User: The target is a DUF371 domain-containing protein from an unclassified Cenarchaeum: MPARCIISFSGHKNVRATHKTTIEITTDESLSVRGDCIVGVSSAMGCLGLPHKIRDALQNDSSMAHILFNVQGNVFAVRGRGSSRLTLMDSHDIVLRKSDFACPRTLIIGCSAASIDMPRRMVQSLREGADGIMEMTVYAQGEMDI
The starting design is a 90-residue minibinder: MTDKEKILVLLSELERHAHRGNLEAIERTFRQLGYYIRKSYRNKDAAYLILEALYEIGSEAVENGSVDQDDLDRFAKLIPESDSAFFALV
Where do they meet?

Model: The binder's first and fourth helices lie against target strands and loops. The site includes acidic Glu24, Asp28 and Asp93, basic Arg97 and Arg105, and a loop carrying Phe101, Cys103 and Pro104. All structures and binding changes here are computed, not measured.

User: What happens with leucine in place of the binder's Gly21 and phenylalanine in place of Val62?

Model: Predicted binding is reduced. Originally, Gly21 grazes the target's Arg34 from a loop, and Val62, in helix 3, makes a backbone hydrogen bond to it. The variant cannot be placed reliably; either larger side chain might crowd that spot.

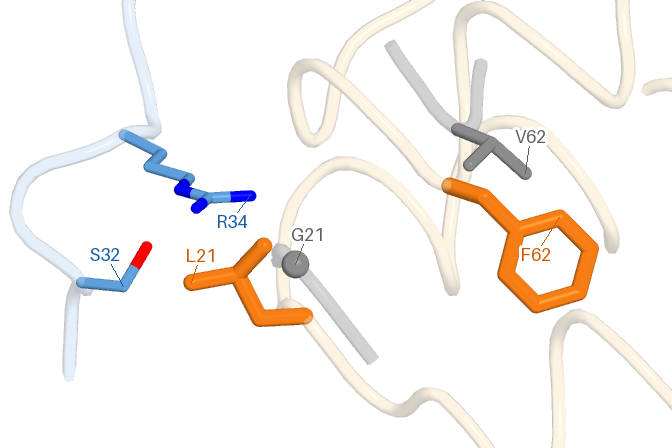
Leucine at 21 and phenylalanine at 62 near the target's Ser32 and Arg34, with old side chains gray, new ones orange and target residues blue. Throughout, dashed lines are the polar contacts of just the one model drawn; only those that persist from model to model count as bonds in the text.

User: And isoleucine in place of Leu8?

Model: This scores above the start and becomes the current lead. The helix 1 side chain trades contact with the target's Phe101 for Cys103. It stays hydrophobic, and its earlier branch may fit this loop better.

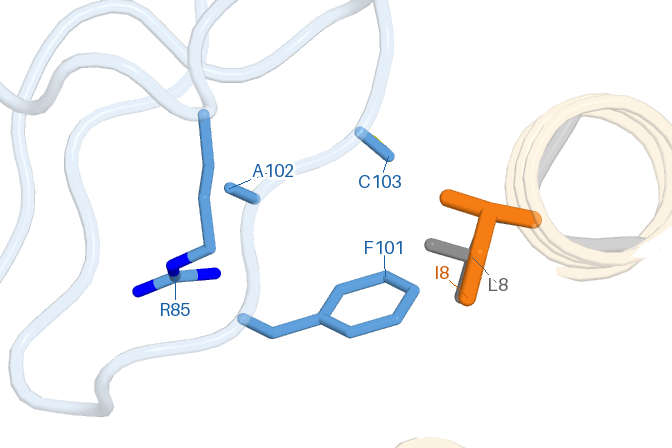
Isoleucine at 8 with the target's Phe101, Ala102 and Cys103.

User: Alanine in place of Leu72?

Model: A large predicted loss. Leucine, in helix 4, rests against the target's Phe101, while alanine makes no lasting contact. The binder shifts and Leu11 also leaves that ring, suggesting that Leu72 anchors the arrangement.

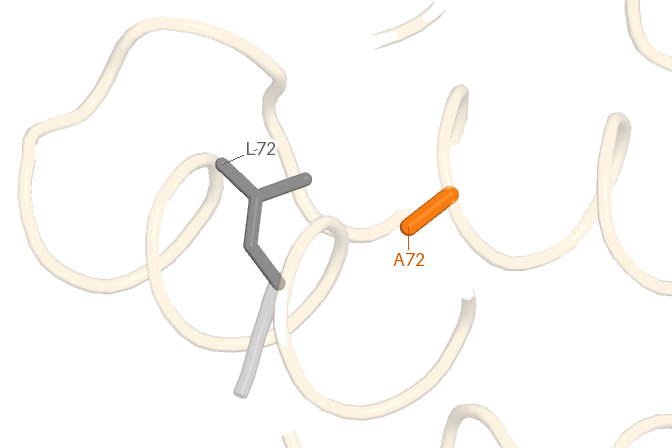
Alanine at 72, with the old binder overlaid on the new pose.

User: Threonine in place of Ile8, with asparagine in place of Arg16?

Model: The calculation strongly disfavors the pair and finds no dependable placement. Ile8's packing on the target's Cys103 and Arg16's salt bridges to its Asp28 and Asp93 are both at stake, so neither swap can be singled out.

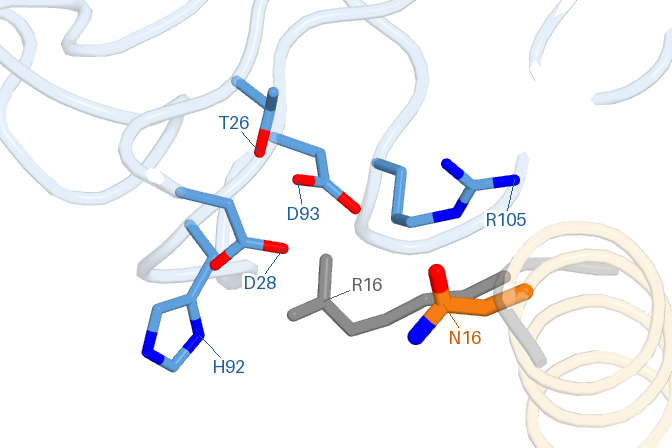
Asparagine at 16 with the target's Asp28, His92, Asp93 and Arg105.

User: What about tyrosine in place of Arg16, alone?

Model: It scores below the current lead. Tyrosine hydrogen-bonds to the target's Asp28 and touches Asp93 and Arg105, but both salt bridges disappear. This acidic patch appears to prefer a positive charge.

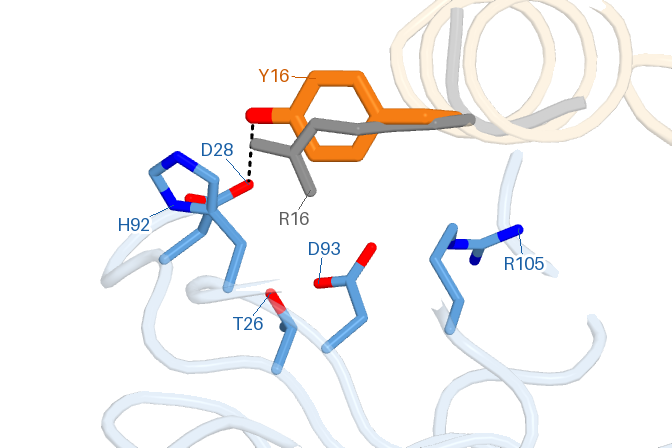
Tyrosine at 16 with the target's Asp28, Asp93 and Arg105.

User: Arginine in place of Gln69?

Model: Predicted binding drops. Glutamine, in helix 4, lies against the target's Thr21, Thr22 and Ser99 and hydrogen-bonds to Arg97 and Ser99. Arginine gives these up for the target's His19, perhaps because it is too long or is repelled by Arg97.

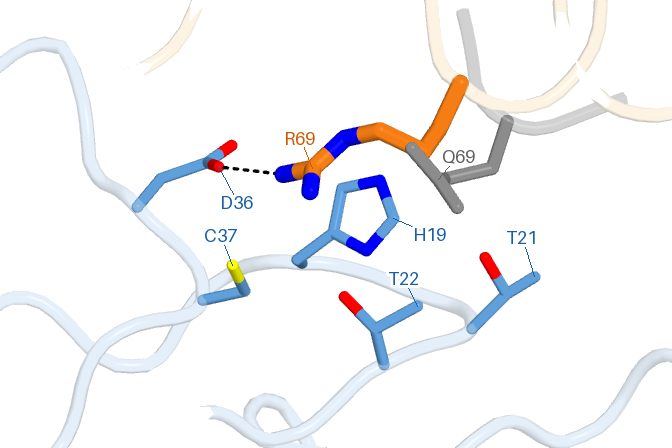
Arginine at 69 near the target's His19, Thr21 and Thr22, with the old binder overlaid on the new pose.

User: Tyrosines in place of both Ser12 and Arg20?

Model: The design scores far below the current lead, with no trustworthy pose. Ser12 sits against the target's Cys103, and Arg20 forms salt bridges with its Glu24, Asp28 and Asp93. Crowding at 12, lost charge at 20, or both could be responsible.

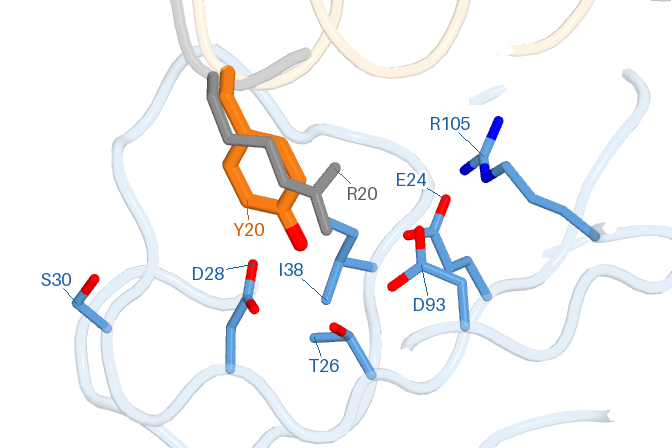
Tyrosine at 20 near the target's Glu24, Asp28 and Asp93, overlaid on the earlier pose.

User: Glycine in place of Ser12, and tyrosine in place of His19?

Model: A predicted gain, and both swaps enter the current lead. Position 12 exchanges packing on the target's Cys103 for a backbone hydrogen bond to Arg105. Tyrosine keeps histidine's backbone bond to Gly35 and contact with Cys37, and its longer side chain also touches and hydrogen-bonds to the target's own His19. Either swap could account for the gain.

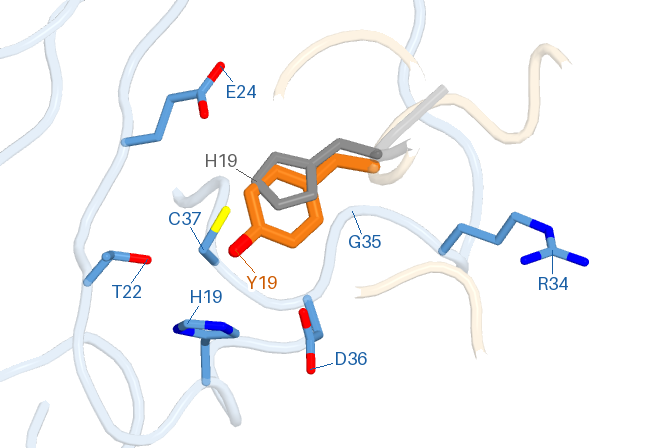
Tyrosine at 19 with the target's His19, Gly35 and Cys37.

User: Alanine in place of Leu49, with glutamine in place of Leu72?

Model: The calculation disfavors this. Position 49, in helix 3, has no persistent target contact either way, while polar glutamine loses leucine's hold on the target's Phe101. That fits the alanine result at 72, though the swap at 49 may contribute.

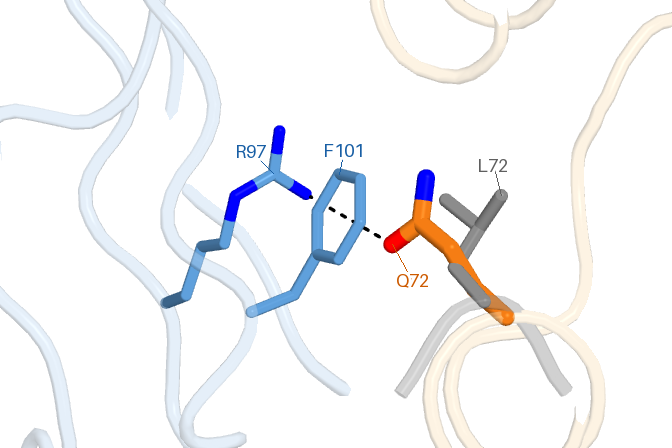
Glutamine at 72 with the target's Arg97 and Phe101.

User: Glutamine in place of Gly65, and valine in place of Asp73?

Model: Predicted binding is essentially unchanged, so neither is kept. Both original residues only skim the target. Glutamine, in a loop, now lies along the target's Arg34 and hydrogen-bonds to it, and valine meets Phe101. The contacts don't explain why no gain follows.

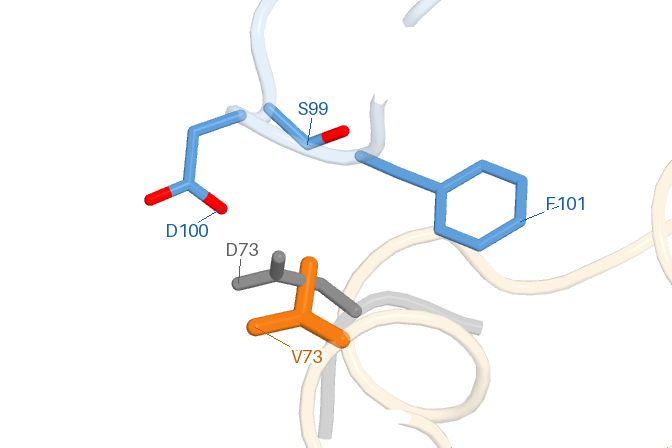
Valine at 73 with the target's Ser99, Asp100 and Phe101.

User: Asparagine in place of Gln69?

Model: It scores about level with the current lead, which stays. The shorter amide preserves contact with the target's Thr21 and Ser99 and the hydrogen bond to Arg97, and adds one to Ser99. Either length seems acceptable.

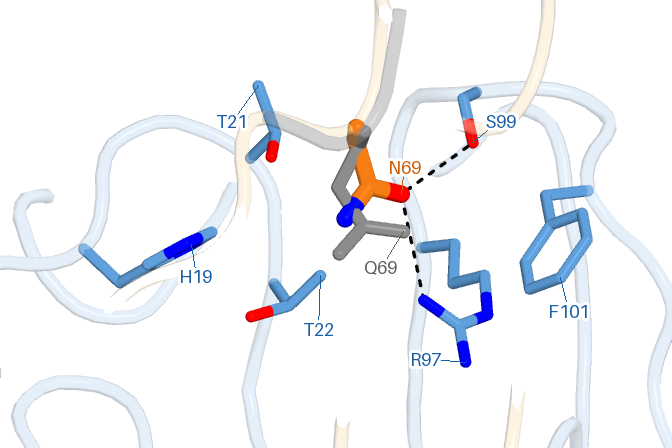
Asparagine at 69 with the target's Thr21, Arg97 and Ser99.

User: Proline in place of Ala18, and glutamate in place of Tyr19?

Model: Predicted binding is sharply reduced. Position 18 only brushes the target's Arg34 in both versions, but proline may distort helix 1. Glutamate gains a salt bridge to the target's Arg105, yet loses His19 and approaches negatively charged Glu24. The two effects cannot be separated.

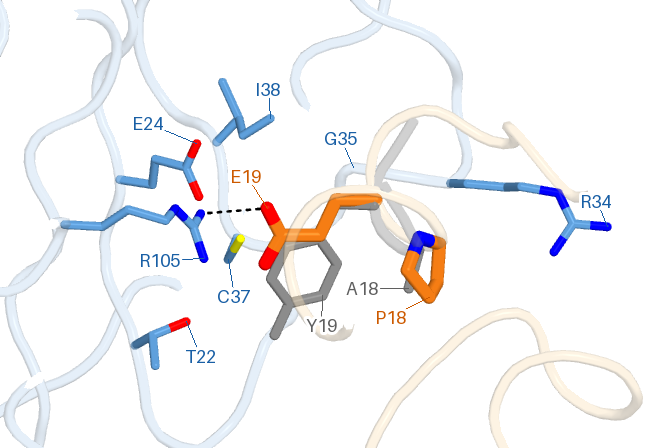
Proline at 18 and glutamate at 19 with the target's Glu24, Arg34 and Arg105.

User: Tryptophan in place of Glu15?

Model: This is heavily disfavored by the calculation. Glutamate bridges the target's Arg97 and Arg105; with a bulky neutral ring there, no convincing complex emerges. Its charge, its fit or both probably matter.

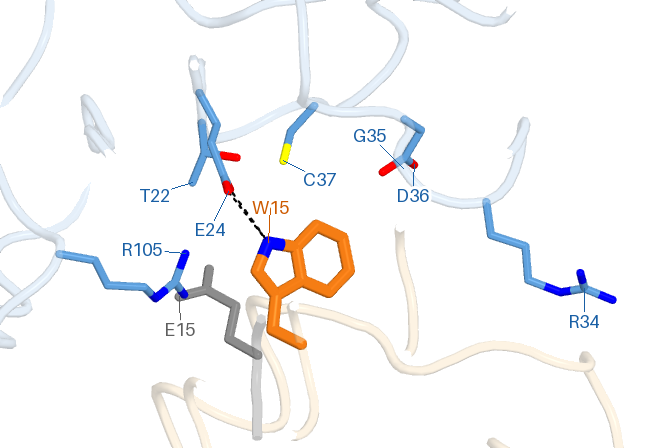
Tryptophan at 15 with the target's Glu24, Cys37 and Arg105.

User: And tryptophan in place of Glu13?

Model: A predicted loss. Glutamate sits near the target's Asp90, a like charge, whereas tryptophan makes no sustained contact. Removing that repulsion might be expected to help, so the contacts leave this result unexplained.

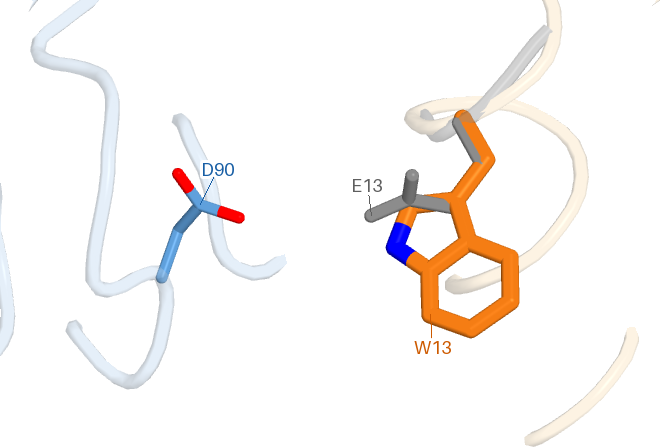
Tryptophan at 13 with the target's Asp90.

User: Serine in place of Ala47, and aspartate in place of Gln69?

Model: Predicted binding is improved, and this becomes the current lead. Position 47, in helix 3, stays off the interface. Aspartate turns the hydrogen bond with the target's Arg97 into a salt bridge and adds hydrogen bonds to Thr21, Ser99 and the backbone of Lys98 and Ser99. The binder's Ile8 also reaches Phe101. Since similarly sized asparagine makes little difference, charge is a plausible cause, though aspartate is never tested without Ser47.

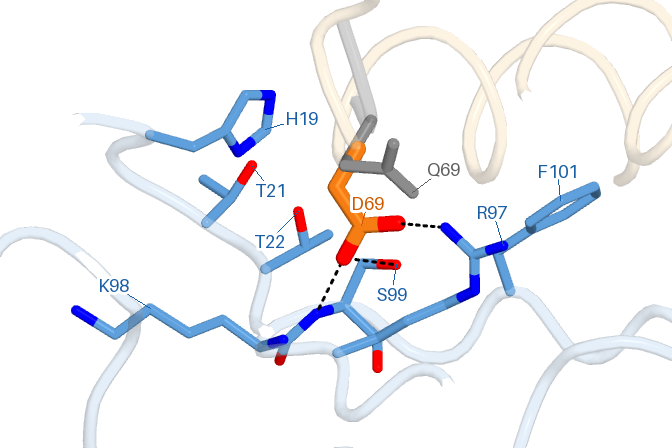
Aspartate at 69 with the target's Thr21, Arg97, Lys98 and Ser99.

User: Arginine in place of Asp69, with aspartate in place of Leu72?

Model: A steep predicted loss. Neither new residue holds on to the target, so the network around its Arg97 and the leucine contact with Phe101 both vanish. This agrees with earlier losses at each position.

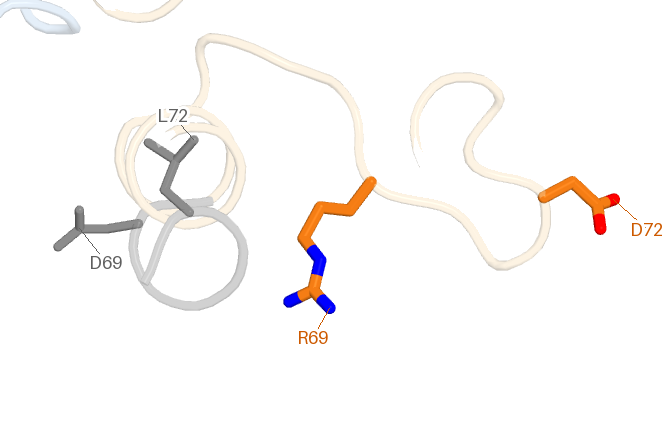
Arginine at 69 and aspartate at 72, with the old binder overlaid on the new pose.

User: Which design is best overall?

Model: The one carrying Ile8, Gly12, Tyr19, Ser47 and Asp69. It scores far above the start, with a confidently predicted interface: MTDKEKIIVLLGELERHAYRGNLEAIERTFRQLGYYIRKSYRNKDASYLILEALYEIGSEAVENGSVDDDDLDRFAKLIPESDSAFFALV

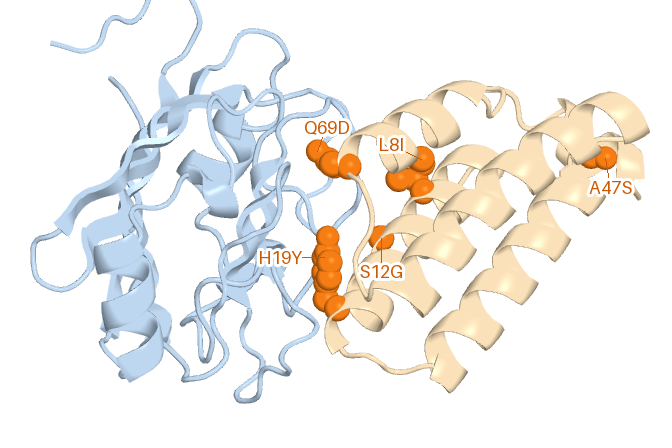
The final complex, with the target pale blue, the binder pale orange and changed side chains as orange spheres.

User: So what does this target want from a binder?

Model: The predictions favor hydrophobic cover for the target's Phe101 loop, from the binder's Leu72 and Ile8, supported by Leu11 and Ala76. They also favor matched charges: binder Arg16 and Arg20 against the acidic patch, Glu15 between the target's Arg97 and Arg105, and Asp69 beside Arg97. Glycine at 12 and tyrosine at 19 are favored as a pair.

They argue against small or polar residues at 72, arginine at 69, and large aromatics at 13, 15 or 16. On the evidence of paired swaps only, they also discourage bulk at 21 and 62, tyrosines at 12 and 20, and proline at 18 with glutamate at 19.